User: The target is an antitoxin from the Microgenomates group.

Target sequence: MPIKKTSSSDLIVKDPEILGGTPVITGTRIPVTLLARLLRVGYSDKIINYEYPSLTMEKILAFKKLIDGGYRVSASR

Starting minibinder: MDEEKVRKILEEQGFKNIEIEYDPINDMFFVKAELPRHKKDDPNEEGLVVYNFVAYEKDGYLVIELIEISKAAEPYEPFPIKKAEIKLD

The predicted pose of the binder on its target:
Amino acid sequence: MPIKKTSSSDLIVKDPEILGGTPVITGTRIPVTLLARLLRVGYSDKIINYEYPSLTMEKILAFKKLIDGGYRVSASR
Amino acid sequence: MDEEKVRKILEEQGFKNIEIEYDPINDMFFVKAELPRHKKDDPNEEGLVVYNFVAYEKDGYLVIELIEISKAAEPYEPFPIKKAEIKLD
Repeated sequence: MPIKKTSSSDLIVKDPEILGGTPVITGTRIPVTLLARLLRVGYSDKIINYEYPSLTMEKILAFKKLIDGGYRVSASR
Repeated sequence: MDEEKVRKILEEQGFKNIEIEYDPINDMFFVKAELPRHKKDDPNEEGLVVYNFVAYEKDGYLVIELIEISKAAEPYEPFPIKKAEIKLD
């Protein structure tokens, strides 16, 4: 079984029917900028999943790997 | 649209303990706010349930759109509306 790398095209989607077309984590309604902010301020993966159940631990891990690989989300605060 | 206008509109709708943060990338607000809801197994018991929204302006309306319901909300009656449009006049 091939090991999937994380890329923005696989994890991040835009749909005009979801939050006005805001980029979200695939399979969720969670804005990319929101997840990035939660991680930056230090929320644990478990707390994030509790607050946003669609953000499975696999999706949070995949996003962290994308960030580690150089994906940039601008800081708003 | 400024944060205080969003806060005032949400207060008028009955939301409490409103936390608002601006997202300049998407030109929208992340909103965490509480609303009184009854428990599913005891309609006479009421608690403040935390909800997470985005809020943005479109075509003269404030659009408030639910992000997701947390696990903490599970014992309470569900929030019935995923999206609301409030005319700004």

Expert: Every structure and binding outcome here is predicted, and none is measured.

User: In the first round, is binding diminished in the p.Phe30Ser variant?

Expert: Yes, it is predicted to be diminished. The binder's Phe30, on the second strand, rests against target Pro31, Thr33 and Leu34, whereas serine only grazes target Arg37. Removing the ring probably leaves a largely nonpolar patch uncovered. The parent sequence stays.

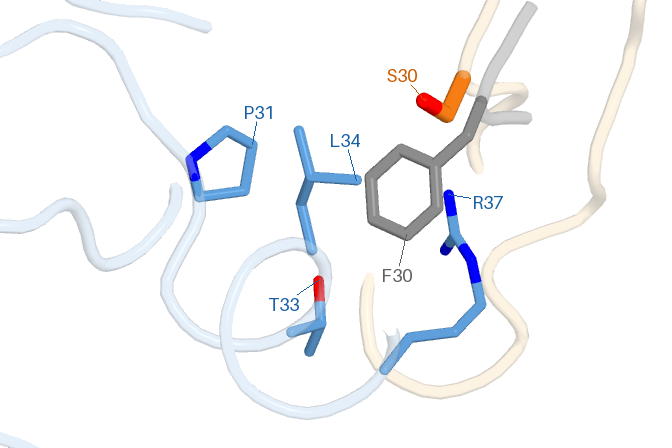
The p.Phe30Ser site, with the old side chain gray, the new one orange, and target Pro31, Thr33, Leu34 and Arg37 blue. Dashes in these pictures mark polar contacts in a single prediction; the text counts only contacts that most of the models share.

User: Predict the direction in which p.Tyr22Leu shifts affinity.

Expert: Neither direction; predicted affinity is about unchanged. The binder's Tyr22, on the first strand, has no lasting target contact. Leucine hydrogen-bonds to target Arg37, but through its backbone, and brings no evident benefit. The mutation is dropped.

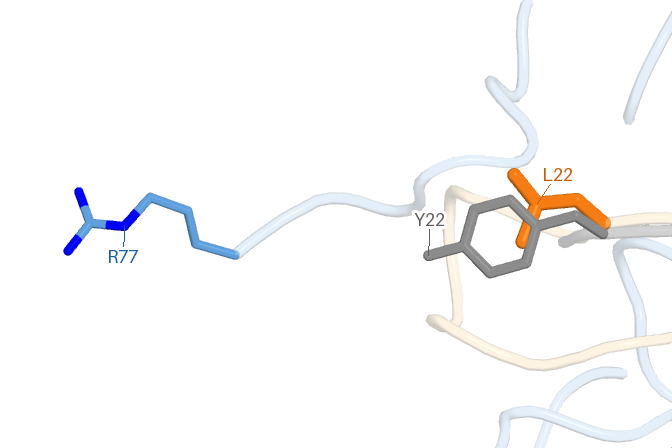
The p.Tyr22Leu site with target Arg77.

User: Can p.Glu68Phe be regarded as beneficial?

Expert: No, it is predicted to be strongly detrimental. The binder's Glu68, on the fourth strand, lies against target Ile30, Tyr52, Pro53 and Ser54, hydrogen-bonding to that serine's side chain and backbone. Phenylalanine keeps only the Pro53 contact, and binder Ile67 loses target Tyr52. A bulky ring unable to form those bonds seems ill suited here, so Glu68 stays.

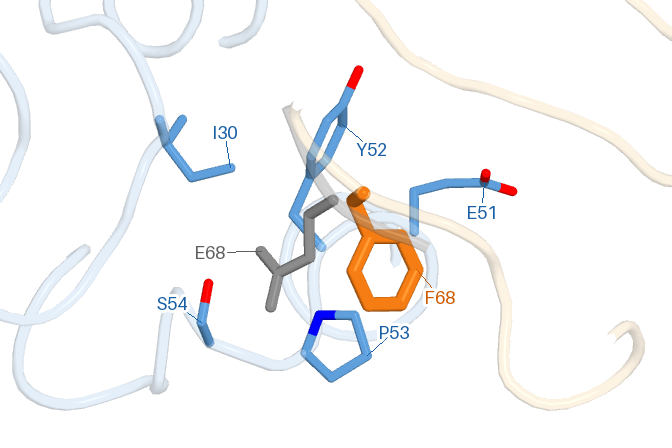
The p.Glu68Phe site with target Ile30 and Glu51 through Ser54.

User: Should I expect p.Ala72Glu to boost binding?

Expert: No, expect no real change. The binder's loop residue Ala72 sits against target Tyr50, which glutamate hardly reaches, and binder Lys71 loses its backbone hydrogen bond to that tyrosine. These contacts appear to have some slack. The parent sequence stands.

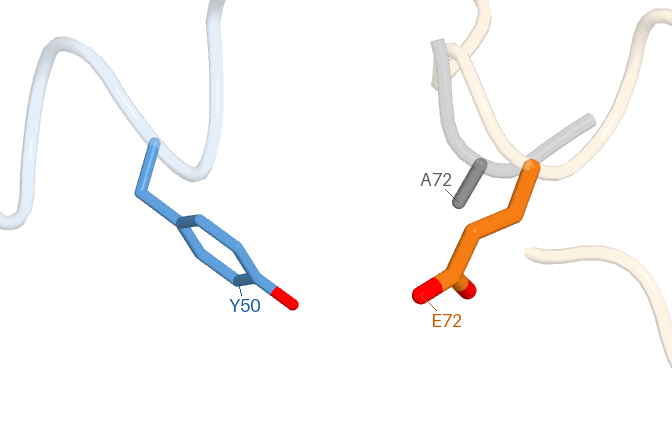
The p.Ala72Glu site with target Tyr50, the old binder overlaid on the new pose.

User: What would you expect p.Glu68Val to do to binding strength, if anything?

Expert: Probably weaken it. Valine touches only target Tyr52, giving up glutamate's other packing and its bonds to target Ser54. The predicted cost is smaller than with phenylalanine, perhaps because valine is less bulky, but it too lacks a polar group. It is not kept.

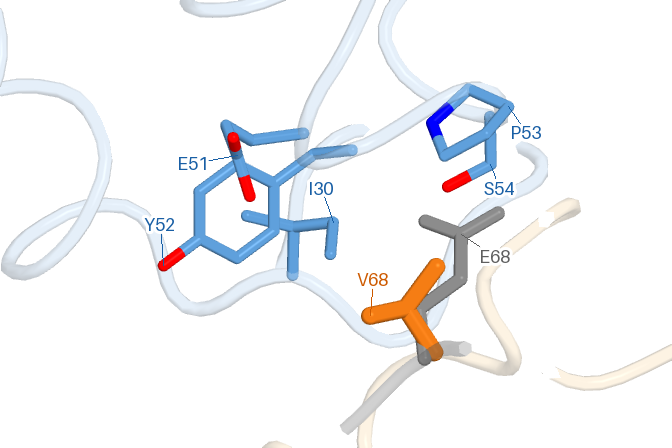
The p.Glu68Val site with target Ile30 and Glu51 through Ser54.

User: Is binding diminished in the p.Glu68Arg variant?

Expert: Yes, greatly diminished in the prediction. Arginine trades the bonds to target Ser54 for a salt bridge and a hydrogen bond with target Glu51, while touching Tyr52. Meanwhile, binder Asn52 and Ser70 lose that glutamate, and binder Lys71 loses its backbone bond to target Tyr50. The long, positive side chain may unsettle its neighbors despite the attractive charge pairing. Glu68 remains.

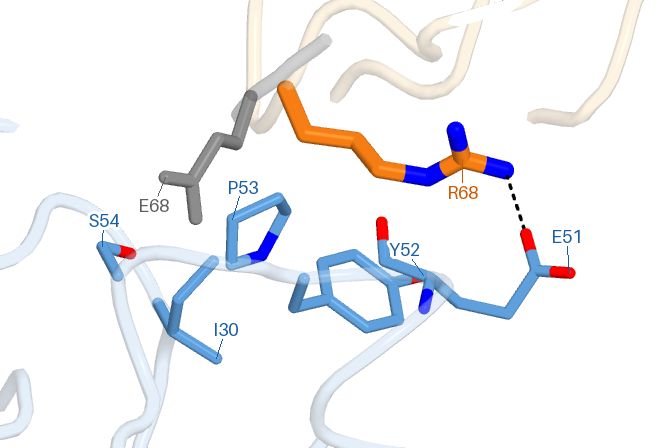
The p.Glu68Arg site with target Ile30 and Glu51 through Ser54.

User: Which way does p.Asp23Thr shift affinity?

Expert: Downward; affinity likely drops sharply. The binder's Asp23, on the first strand, nestles against target Thr33 and hydrogen-bonds to it. Threonine holds no stable contact, and binder Ile25 also loses Thr33. The carboxylate plausibly anchors this stretch in a way a short, branched alcohol cannot. Asp23 is retained.

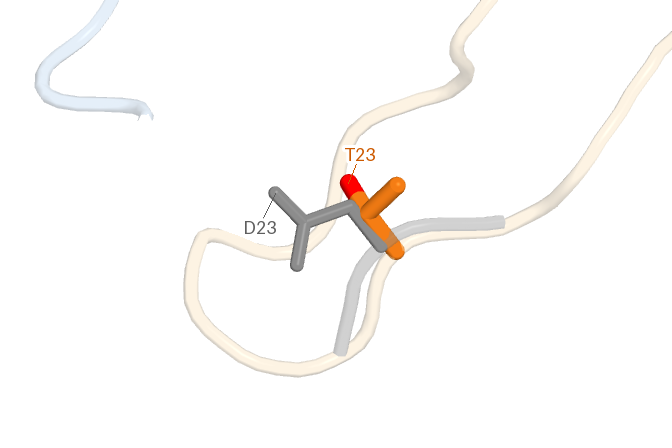
The p.Asp23Thr site, the old binder overlaid on the new pose, with no target residue near enough to draw.

User: Is p.Ser70Gln beneficial for engaging the target?

Expert: No, it is predicted to be inconsequential. The binder's loop residue Ser70 touches target Glu51, and glutamine adds a hydrogen bond to it. However, binder Lys71 loses its hold on target Tyr50 and Pro53, so gain and loss may cancel. The parent sequence is unchanged.

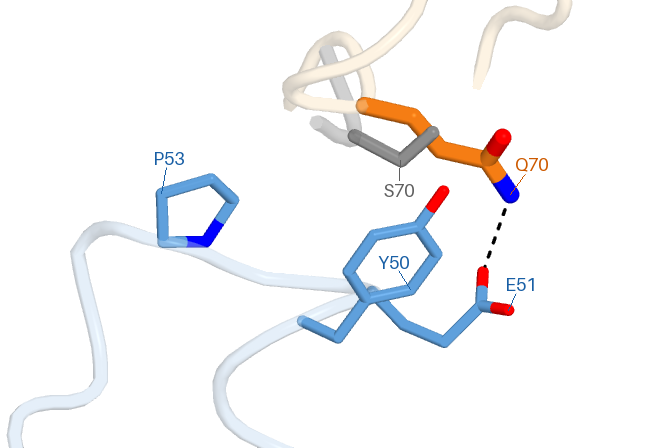
The p.Ser70Gln site with target Tyr50, Glu51 and Pro53.

User: Should I expect a boost from p.Phe30Tyr?

Expert: No, expect a decline. Tyrosine still covers target Pro31 and Leu34, but replaces packing against Thr33 with hydrogen bonds to that residue and the Leu34 backbone. Burying a hydroxyl may cost more than those bonds repay. Together with the serine result, this suggests the patch prefers a purely nonpolar ring, so Phe30 stays.

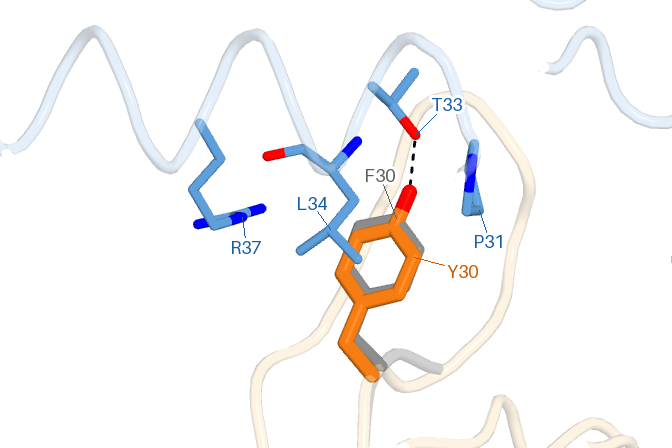
The p.Phe30Tyr site with target Pro31, Thr33, Leu34 and Arg37.

User: What would p.Leu66His do to binding strength?

Expert: Probably nothing. The binder's Leu66, on the fourth strand, bonds to target Arg29 through its backbone. Histidine preserves that and adds packing and side-chain hydrogen bonding with the same arginine. Losses elsewhere, including binder Ser70 against target Glu51, may offset this. The mutation is set aside.

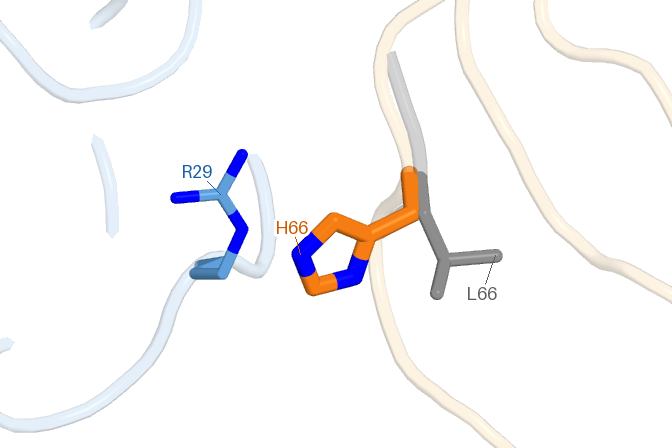
The p.Leu66His site with target Arg29.

User: Is binding diminished in the p.Glu68Ser variant?

Expert: No; it is predicted to be enhanced. Serine gives up the bonds to target Ser54, instead hydrogen-bonding to the backbone of target Glu51 and resting on Tyr52. Binder Ile67 shifts from target Tyr52 to Leu19. Arginine makes similar contacts at position 68, so contacts alone do not explain the gain. Being both small and polar probably matters, and removing a negative charge near target Glu51 may help. This variant becomes the parent sequence.

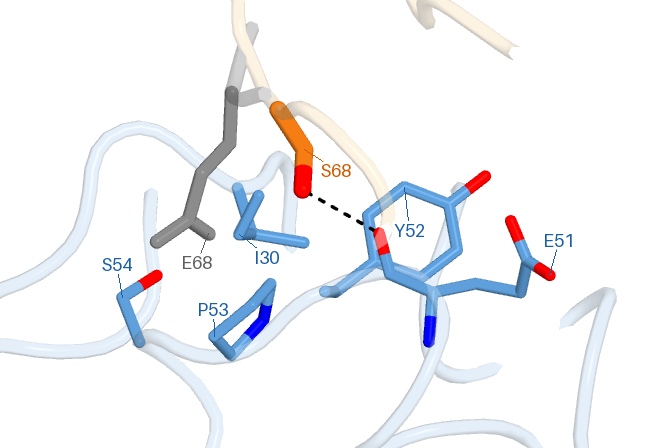
The p.Glu68Ser site with target Ile30 and Glu51 through Ser54.

User: On that parent sequence, predict how p.Met28Gln shifts affinity.

Expert: Downward; affinity likely drops. The binder's Met28, on the second strand, leans on target Thr22, and glutamine substitutes a hydrogen bond. Binder Asn26 loses Thr22, and binder Val54 and Tyr56 lose target Leu19. Reduced packing along this target loop may outweigh the contacts binder Glu65 and Ile67 gain. Met28 stays.

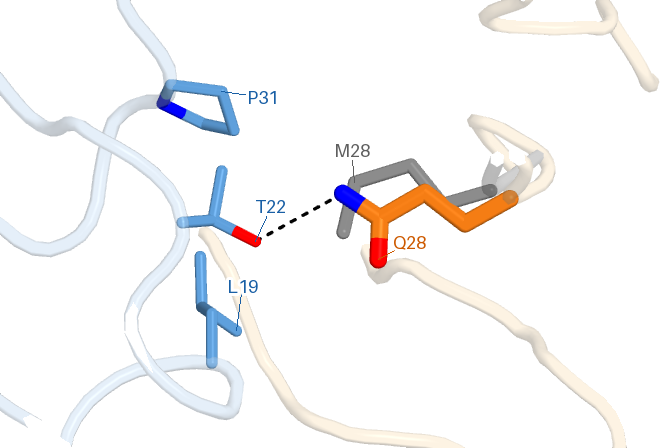
The p.Met28Gln site with target Leu19, Thr22 and Pro31.

User: Can p.Ile69Ser be regarded as beneficial?

Expert: Yes, it is predicted to be beneficial. At this position on the binder's fourth strand, isoleucine and serine both merely brush target Glu51 and Pro53. Elsewhere, binder Ile25 loses target Val73. The contacts do not account for the improvement. The mutation joins p.Glu68Ser in the parent sequence.

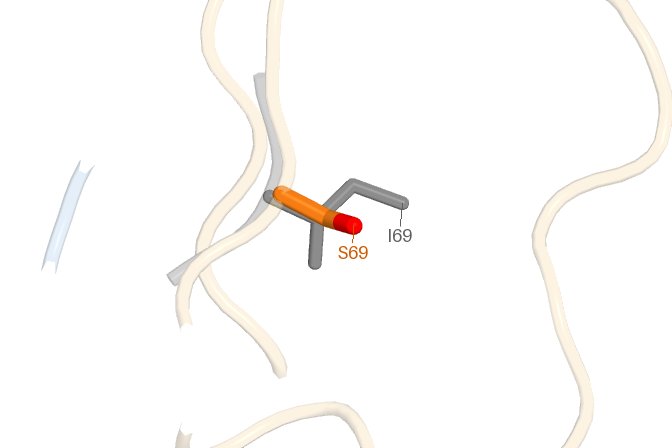
The p.Ile69Ser site, with no target residue near enough to draw.

User: Should I expect p.Phe29Tyr to boost binding?

Expert: No, expect no change. Neither ring at this position on the binder's second strand makes a persistent target contact, so the added hydroxyl apparently has nothing to offer the interface. Phe29 is kept.

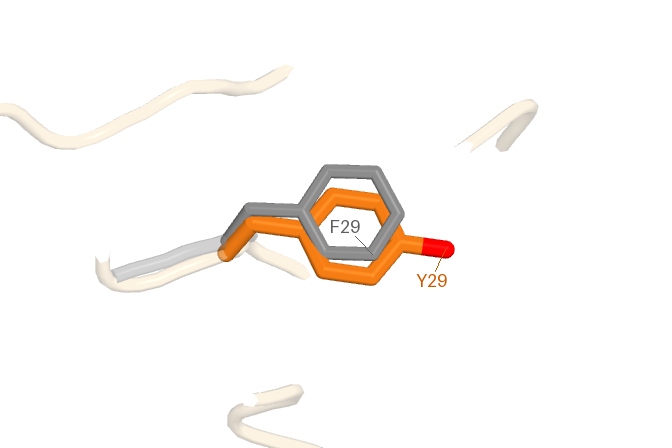
The p.Phe29Tyr site, with no target residue near enough to draw.

User: What do you expect from p.Asn26Trp?

Expert: It probably weakens binding substantially. The binder's loop residue Asn26 touches target Thr22 and hydrogen-bonds to Thr33. Tryptophan lies against target Thr22 and Pro23 but forfeits that bond, and binder Asp23 stops packing against Thr33. As in the Asp23 round, loosening the polar grip on this threonine appears costly, even though binder Leu66 and Ile67 gain contacts. Asn26 stays.

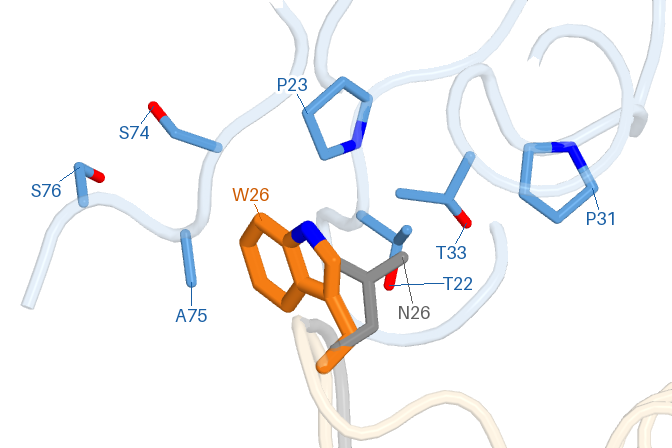
The p.Asn26Trp site with nearby target residues including Thr22, Pro23 and Thr33.

User: With Ser68 and Ser69 both in the parent sequence, is binding diminished by p.Met28Gln?

Expert: No, it is predicted to be essentially undiminished. Here glutamine hydrogen-bonds to target Thr22 while preserving the packing methionine provides, and the earlier losses around target Leu19 do not recur. The effect seems to depend on the surrounding sequence, but neither round shows a gain, so Met28 remains.

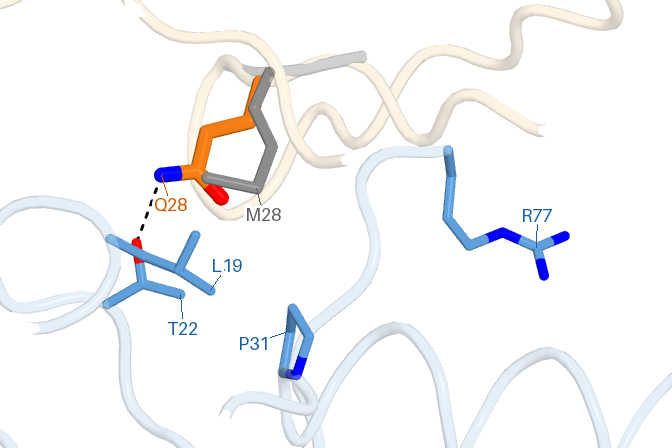
The p.Met28Gln site with target Leu19, Thr22, Pro31 and Arg77.

User: Which design is best overall, and what does this target want?

Expert: The best carries p.Glu68Ser + p.Ile69Ser. It is predicted to bind far better than the starting design, with a confidently modelled interface.

Final sequence: MDEEKVRKILEEQGFKNIEIEYDPINDMFFVKAELPRHKKDDPNEEGLVVYNFVAYEKDGYLVIELISSSKAAEPYEPFPIKKAEIKLD

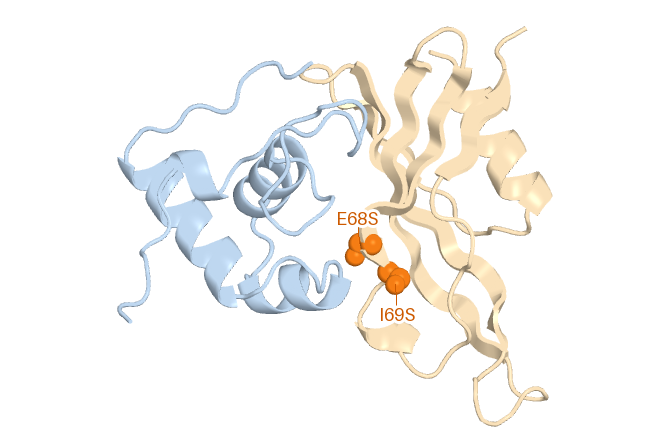
The final complex, with the target pale blue, the binder pale orange, and the side chains of p.Glu68Ser + p.Ile69Ser as orange spheres.

The predictions favor compact hydrogen-bonding side chains, binder Asp23 and Asn26, at target Thr33, alongside the nonpolar ring of binder Phe30 over target Pro31 and Leu34. At binder position 68 they favor a small polar residue that reaches the backbone of target Glu51. Serine also beats isoleucine at 69, for reasons that remain unclear.

In the final model, binder Met28 covers target Thr22, and binder Val54, Tyr56 and Ile67 gather around target Leu19. Binder Glu21 and Glu65 form salt bridges with target Arg37 and Arg29, respectively, though these pairings are not tested directly. Binder positions 22, 29, 66, 70 and 72 tolerate the substitutions tried without benefiting.

The predictions argue against bulky, nonpolar or positive replacements at binder position 68, shrinking the ring or adding a hydroxyl at 30, and sacrificing the hydrogen bonds to target Thr33. They also give little reason to chase an extra hydrogen bond or salt bridge at the expense of existing packing.